# Editing a Minibinder Against a RelE/ParE Family Toxin

The starting design is a helical, 90-residue minibinder set against a type II toxin-antitoxin system RelE/ParE family toxin from Micromonosporaceae. Every structure and outcome here is computed, not measured in a laboratory.

Target sequence: MSWGTVELEPEVQEWLEELATVQFARVAFYIDLLANEGPLLGEPYTKQLDGKLRELRFHLERDAVRITYWIASGERIILLTAFRKTRDRETGEVKRARKALARCVAEMHTVEEEDEG

Starting binder: MTLDQLVEMILFILDDGNGEEEIEKLKEEYGDMVDRIISLKKKGMSFDEILIATALNDEEQMKEVREYLKANGKSDEDIEEIIEKVKKEL

Backbone model:
Amino acid sequence: MSWGTVELEPEVQEWLEELATVQFARVAFYIDLLANEGPLLGEPYTKQLDGKLRELRFHLERDAVRITYWIASGERIILLTAFRKTRDRETGEVKRARKALARCVAEMHTVEEEDEG
Amino acid sequence: MTLDQLVEMILFILDDGNGEEEIEKLKEEYGDMVDRIISLKKKGMSFDEILIATALNDEEQMKEVREYLKANGKSDEDIEEIIEKVKKEL
Repeated sequence: MSWGTVELEPEVQEWLEELATVQFARVAFYIDLLANEGPLLGEPYTKQLDGKLRELRFHLERDAVRITYWIASGERIILLTAFRKTRDRETGEVKRARKALARCVAEMHTVEEEDEG
Repeated sequence: MTLDQLVEMILFILDDGNGEEEIEKLKEEYGDMVDRIISLKKKGMSFDEILIATALNDEEQMKEVREYLKANGKSDEDIEEIIEKVKKEL
């Protein structure tokens, strides 16, 4: 039994669908690790970026890969964006992830206001 | 700490930059292995190649690395191909 469940925003789902089979296996390994450990999974694999925003980190061959996520109520791990880090700073990717987080939180807040929890 | 964890940690420190103090602390615990991993990265080796190169002369570490790579979707044949490539590059 894993700690929590993993949910994919459309960007991450599309990113995963583009991977070769061996690359997908590596990514699945780390997503499963995150699901099993939840908030306890720490460095080197995870890092807090800003407030609730976190990132999962690992290498695919020579590429540094980052998958941003947050942990929502009900032990839900929501994967927001995915990218391969370049030598440029990742400031634009962090901004994009913050927007994705804000949208995700707003959607969940709307559902909670409908009295179903 | 497992070898794949140590390699990932070193590579992330290098990718982030400004981590010389963190590298020195790792050297205190793991010795010359840290410098070897950094050298392999500078040569352009991939993560899997660095893992195998680091474990090549240690049967217990190689067993650990093989298990990690299989869990990550590599077949025995894939792993042997990487070993052969690493041997040629070392």

Binder helix 1 lies across the target's Pro44–Tyr45 loop and the strand carrying Arg57, Phe58 and His59. Helix 4 meets target Arg26, Glu61 and Arg62, while helix 5 rests on the target helix bearing Arg26, Phe29 and Tyr30. Each mutant is built from, and compared with, the baseline: the best design so far.

## 1. Positions 45 and 48

What does p.Met45Glu/p.Asp48Leu do to the binder? Predicted affinity falls sharply, and no reliable pose emerges. Loop residue Met45 only grazes target Arg62, but Asp48, on helix 4, forms a salt bridge with target Arg26. Leucine cannot replace that charge, which may explain the loss.

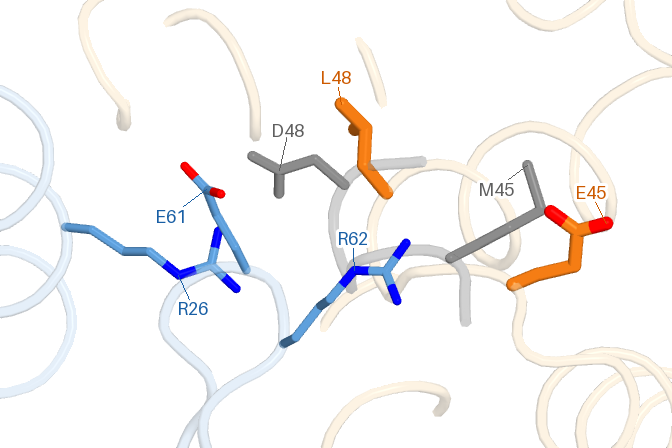
Binder p.Met45Glu/p.Asp48Leu with target Arg26, Glu61 and Arg62, showing old side chains in gray, new in orange and target residues in blue. Dashes in these pictures mark polar contacts in a single prediction; the discussion ignores those that don't recur across predictions.

## 2. Positions 12 and 16

How does p.Phe12Tyr/p.Asp16Ile fare on helix 1? It is strongly disfavored by the calculation, and its placement is uncertain. Binder Phe12 lies against target Arg57, Phe58 and His59, while Asp16 pairs with target Arg57 and Arg66. Either the added hydroxyl or the missing carboxylate could be responsible.

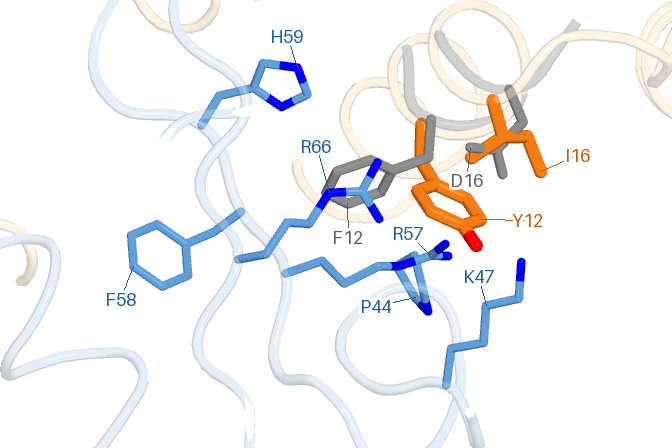
Binder p.Phe12Tyr/p.Asp16Ile, overlaid on the baseline pose, with target Arg57, His59 and Arg66.

## 3. Positions 15 and 45

What about p.Asp15Ser/p.Met45Tyr? The modelled interface deteriorates badly, leaving no dependable arrangement. Serine may be too short to keep binder Asp15's hydrogen bond to target His59, though the bulky tyrosine near target Arg62 could also matter.

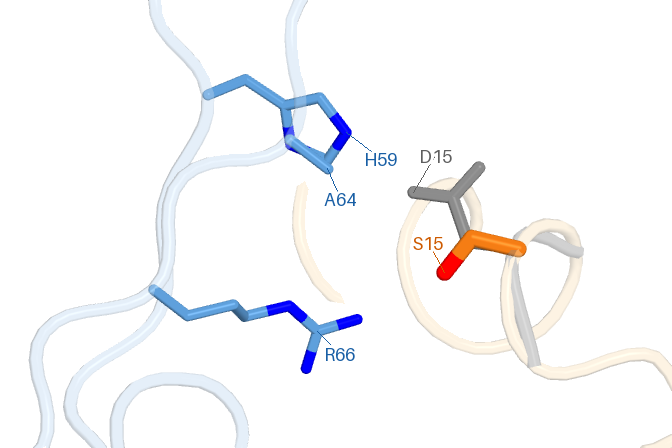
Binder p.Asp15Ser, overlaid on the baseline pose, with target His59, Ala64 and Arg66.

## 4. Positions 48 and 72

What follows when p.Asp48Glu/p.Asn72Arg lengthens two side chains? Predicted affinity falls steeply, and the pose becomes doubtful. Both original residues engage target Arg26, with Asn72 hydrogen-bonding from helix 5. An arginine there might repel it, and glutamate may misplace the negative charge.

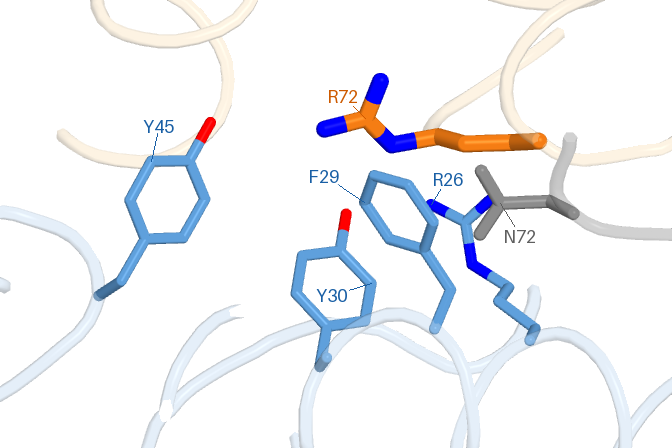
Binder p.Asn72Arg with target Arg26, Phe29 and Tyr30.

## 5. Position 48

And p.Asp48Ala alone? It is computed to be highly unfavorable, with no trustworthy docking. Alanine removes a possible repulsion from target Glu61, but also the salt bridge to target Arg26. This isolated edit suggests that the attraction matters more.

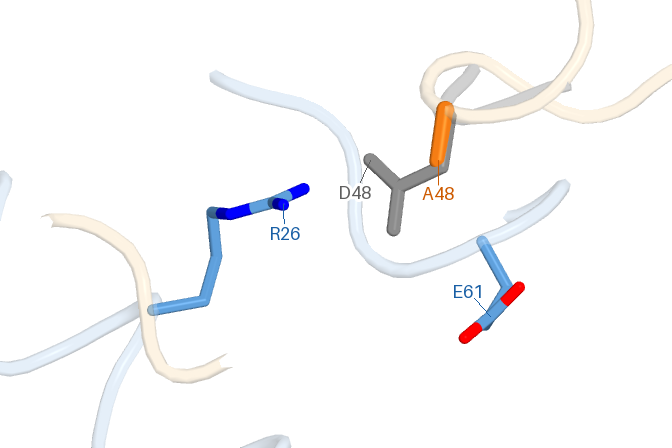
Binder p.Asp48Ala, overlaid on the baseline pose, with target Arg26 and Glu61.

## 6. Positions 49 and 72

Which way does p.Glu49Ala/p.Asn72Tyr go? Predicted affinity falls, and the binder's position is unresolved. Alanine gives up the salt bridge from helix 4 to target Arg62, while tyrosine adds bulk where Asn72 meets target Arg26 and Phe29. Either could contribute.

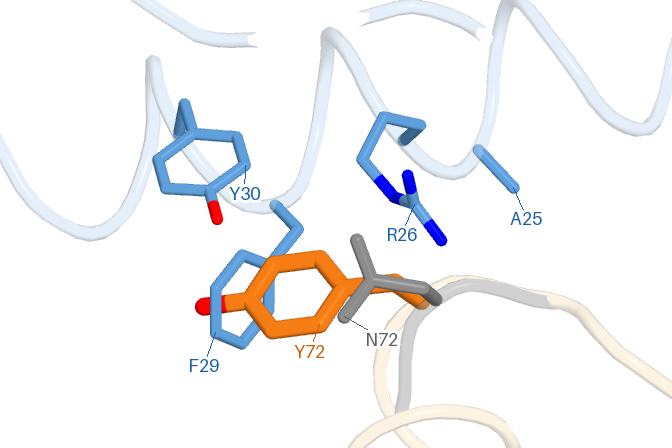
Binder p.Asn72Tyr, overlaid on the baseline pose, with target Ala25, Arg26 and Phe29.

## 7. Positions 12 and 47

What comes of p.Phe12Val/p.Phe47Arg? The calculation heavily disfavors it and settles on no clear pose. Both binder phenylalanines, from helices 1 and 4, press against target His59. Small valine and charged arginine probably substitute poorly for those flat rings.

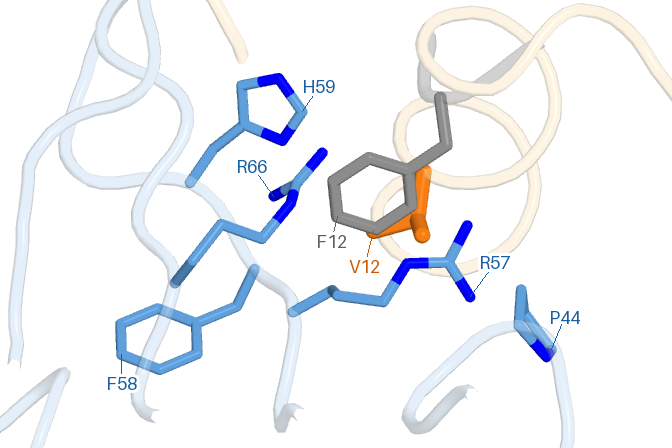
Binder p.Phe12Val with target Arg57, Phe58 and His59.

## 8. Positions 11 and 48

How about p.Leu11Gln/p.Asp48Pro? The modelled interface deteriorates severely, and its geometry is uncertain. Polar glutamine replaces binder Leu11's hydrophobic contact with target His59. Proline removes the charge facing target Arg26 and constrains the backbone, so several causes are plausible.

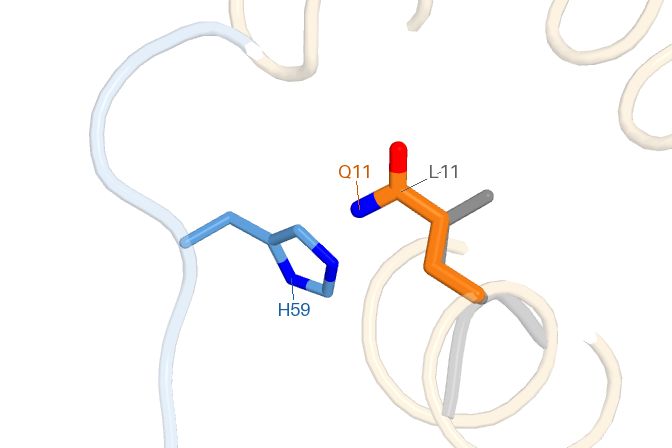
Binder p.Leu11Gln, overlaid on the baseline pose, with target His59.

## 9. Positions 4 and 48

What happens with p.Asp4Glu/p.Asp48Glu, which preserves both charges? Predicted affinity falls a long way, with no credible pose. Binder Asp4 hydrogen-bonds to target Tyr45, and Asp48 pairs with target Arg26. An extra methylene could disturb either geometry.

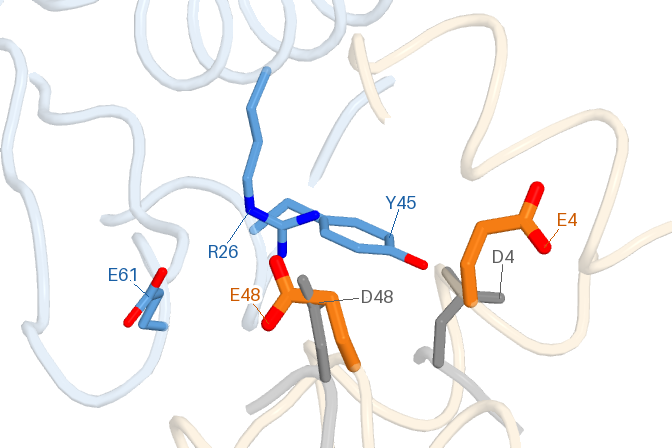
Binder p.Asp4Glu/p.Asp48Glu with target Arg26, Tyr45 and Glu61.

## 10. Position 72

What does p.Asn72Tyr do by itself? It is computed to be unfavorable. Like asparagine, the tyrosine hydrogen-bonds to target Arg26 and rests against Arg26 and Phe29, and it also reaches target Ala25. These contacts do not explain the decline, but they show that touching more of the target need not help.

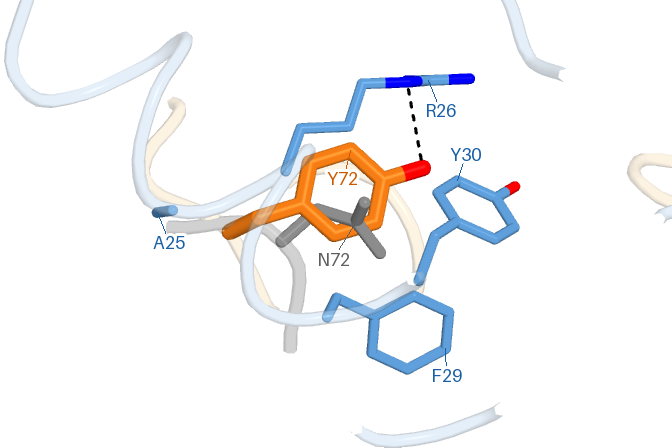
Binder p.Asn72Tyr with target Ala25, Arg26 and Phe29.

## 11. Positions 12 and 16

What if p.Phe12Asp/p.Asp16Tyr reverses the order of ring and acid on helix 1? The mutant is strongly disfavored by the calculation and cannot be placed reliably. Position 12 loses its ring against the target strand, and position 16 its charge beside target Arg57 and Arg66. The location of each chemistry seems to matter.

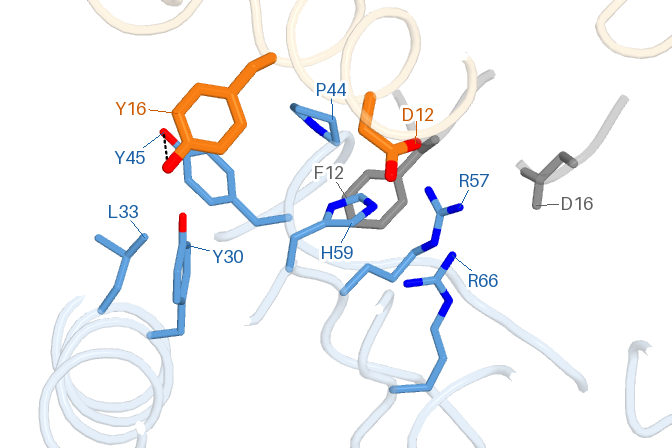
Binder p.Phe12Asp/p.Asp16Tyr with target Arg57, His59 and Arg66.

## 12. Position 72

Where does p.Asn72Arg lead on its own? To a large fall in predicted affinity and an unsettled pose. Neutral Asn72 fits against target Arg26 and Phe29. Since tyrosine also loses ground, size may count here, with charge repulsion perhaps adding to arginine's penalty.

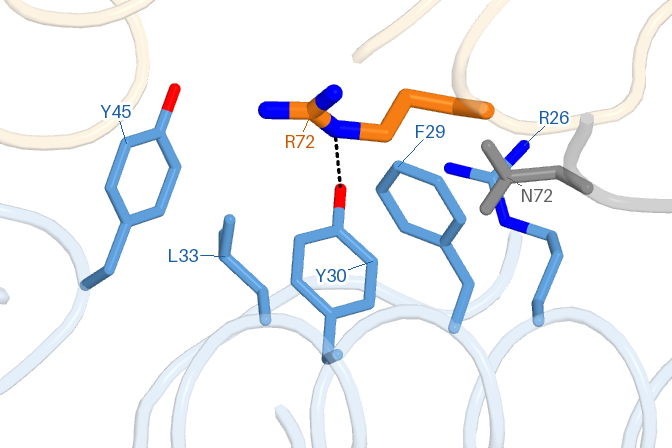
Binder p.Asn72Arg with target Arg26, Phe29 and Tyr30.

## 13. Positions 9 and 48

How does p.Met9Tyr/p.Asp48Glu compare? The modelled interface deteriorates greatly, with no secure placement. Tyrosine enlarges the helix 1 side chain touching target Pro44, while glutamate again lengthens target Arg26's partner. The recurring p.Asp48Glu is suspect, though not isolated.

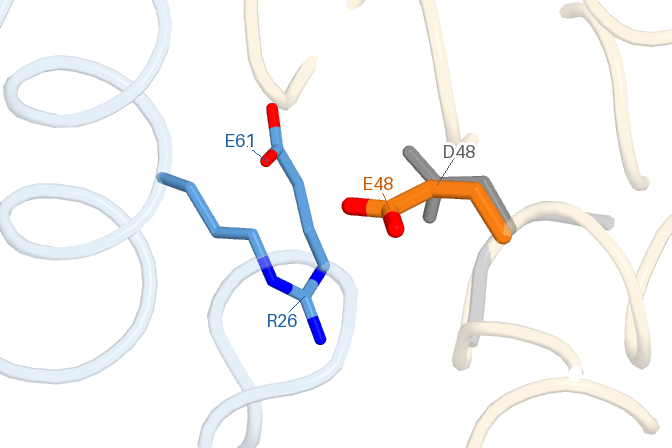
Binder p.Asp48Glu with target Arg26 and Glu61.

## 14. Positions 9 and 45

What should we expect from p.Met9Lys/p.Met45Phe? Predicted affinity rises, and this mutant replaces the starting design as the baseline. Binder Lys9 keeps methionine's contact with target Pro44, plausibly through its hydrocarbon stem. Phe45, like Met45, only brushes target Arg62. Such similar contacts leave the gain unexplained, and neither edit can take sole credit.

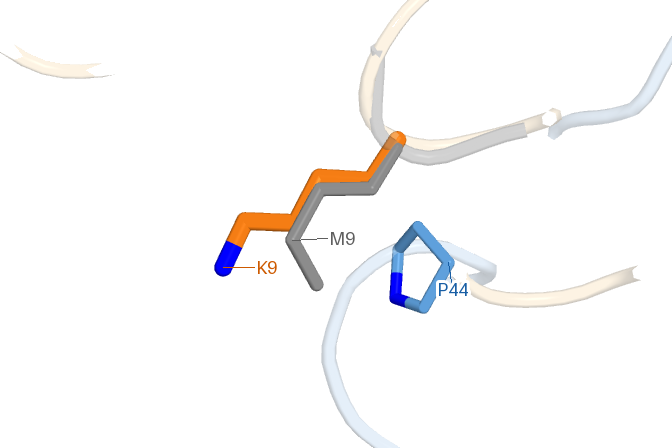
Binder p.Met9Lys with target Pro44.

## 15. Position 4

What does p.Asp4Glu do on this baseline? It is favored by the calculation and carried forward. Binder Glu4 loses aspartate's hydrogen bond and scarcely reaches target Tyr45, so the contacts offer no explanation. Glutamate's greater preference for helices might help. The result also points toward p.Asp48Glu as the problem in mutant 9, although the backgrounds differ.

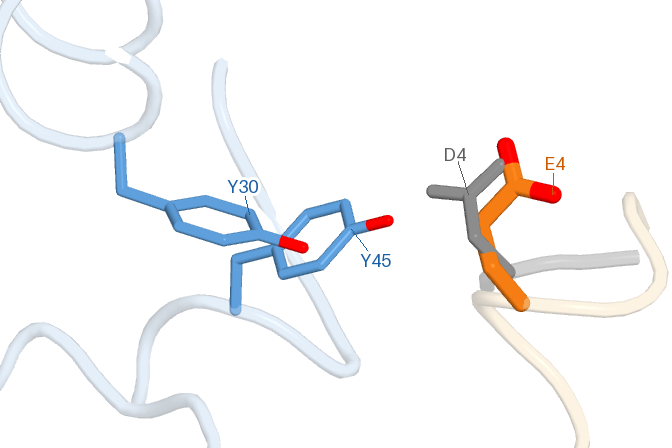
Binder p.Asp4Glu with target Tyr30 and Tyr45.

## 16. Positions 8 and 41

What is the effect of p.Glu8Tyr/p.Lys41Tyr? Predicted affinity falls sharply. Binder Glu8 hydrogen-bonds to the backbone and side chain of target His59. Tyr8 instead bonds to target Arg57's backbone and spreads onto target Tyr30 and Tyr45. On helix 3, position 41 loses its faint contact with target Arg62.

Elsewhere, binder Glu4 gains a hydrogen bond to target Tyr45, but Phe47 loses its backbone bond to target Glu61, and Gln5 and Phe12 leave target Pro44 and Ala64, respectively. Losing the hold on His59 may shift the whole interface.

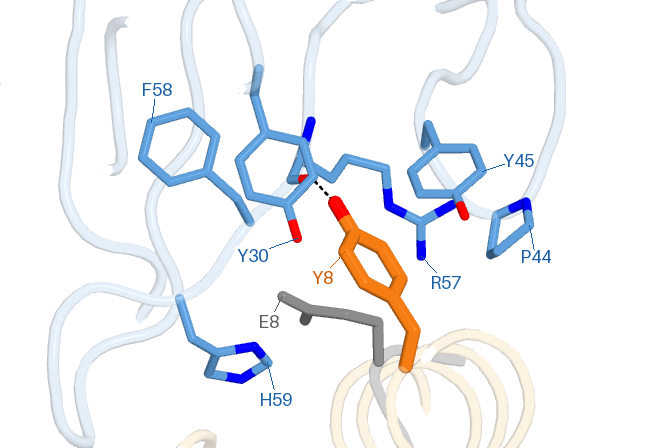
Binder p.Glu8Tyr with target Tyr30, Tyr45, Arg57 and His59.

## 17. Positions 8 and 48

And p.Glu8Asp/p.Asp48Lys? It is computed to be very unfavorable, without a convincing pose. The shorter Asp8 may fail to reach target His59, while Lys48 puts a positive charge where an acid paired with target Arg26.

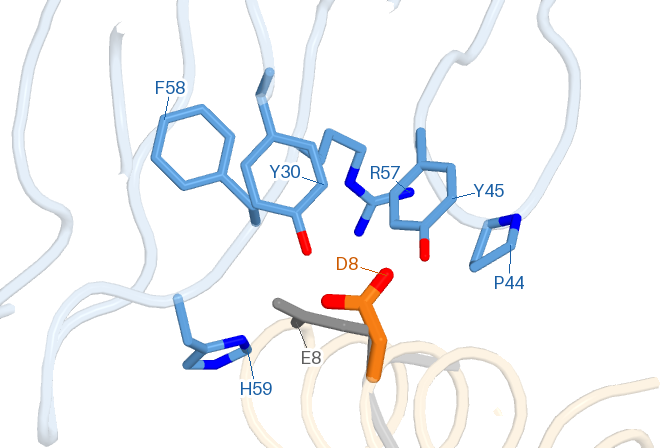
Binder p.Glu8Asp, overlaid on the baseline pose, with target Pro44, Phe58 and His59.

## 18. Positions 47 and 73

How does the design respond to p.Phe47Asp/p.Gly73Glu? The modelled interface deteriorates drastically, and docking is uncertain. Aspartate removes the ring against target His59 and brings a like charge near target Glu61. Binder Gly73 only skims target Val22 and Ala25, but replacing it could strain its loop.

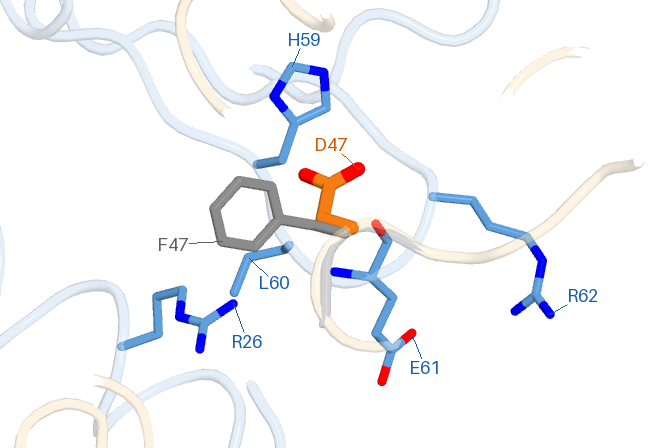
Binder p.Phe47Asp, overlaid on the baseline pose, with target His59 and Glu61.

## 19. Positions 12 and 13

What results from p.Phe12Trp/p.Ile13Ala? The modelled interface improves, and both edits join the baseline. Trp12 touches the same target residues as the preceding baseline's Phe12: Arg57, Phe58, His59, Ala64 and Arg66. Neither Ile13 nor Ala13 makes lasting contact. Binder Glu4 now leans on target Tyr45 and hydrogen-bonds to it and target Tyr30. The broader ring may cover the strands better, but the edits' contributions cannot be separated.

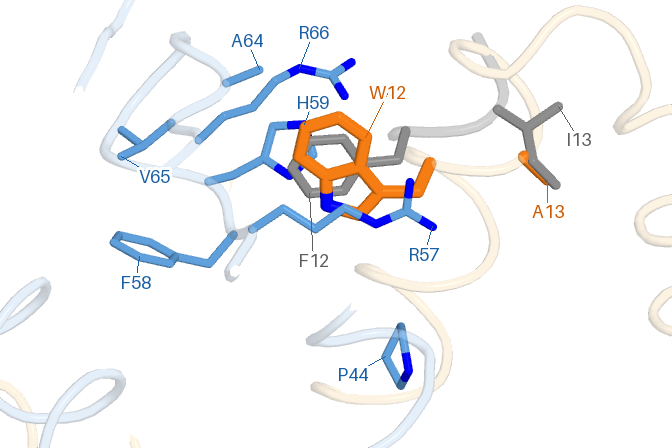
Binder p.Phe12Trp/p.Ile13Ala with target Arg57, Phe58, His59, Ala64 and Arg66.

## What the target wants from a binder

The best design carries p.Asp4Glu/p.Met9Lys/p.Phe12Trp/p.Ile13Ala/p.Met45Phe. The calculation strongly favors it over the start and models its interface with confidence.

Final binder: MTLEQLVEKILWALDDGNGEEEIEKLKEEYGDMVDRIISLKKKGFSFDEILIATALNDEEQMKEVREYLKANGKSDEDIEEIIEKVKKEL

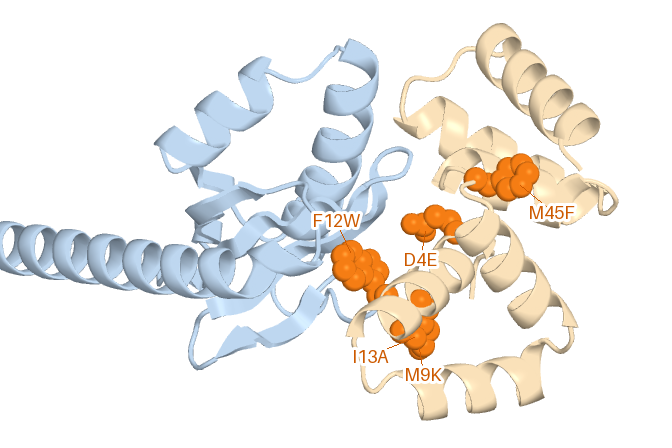
The final complex, with the target pale blue, the binder pale orange and side chains that differ from the start as orange spheres.

The predictions favor a binder that surrounds target His59, with hydrogen bonds from Glu8 and packing from Leu11, Phe47 and a ring at position 12. Tryptophan, accompanied by Ala13, does best there.

Around this center, they favor acids facing the target's positive charges. In the final model, binder Asp15 pairs with target Arg66, Asp16 with target Lys47 and Arg57, Glu49 with target Arg62, and Asp48 with target Arg26. Of these, Asp48 has the clearest support. Binder Tyr68, Ala71 and a compact, neutral Asn72 cover the target helix around Phe29. Glutamate is preferred at position 4, and Lys9 and Phe45 are favored as a pair.

The predictions argue against removing Asp48 or putting tyrosine or arginine at position 72. They also disfavor replacing Glu8 or stripping the rings from positions 12 and 47, although that evidence comes only from paired edits.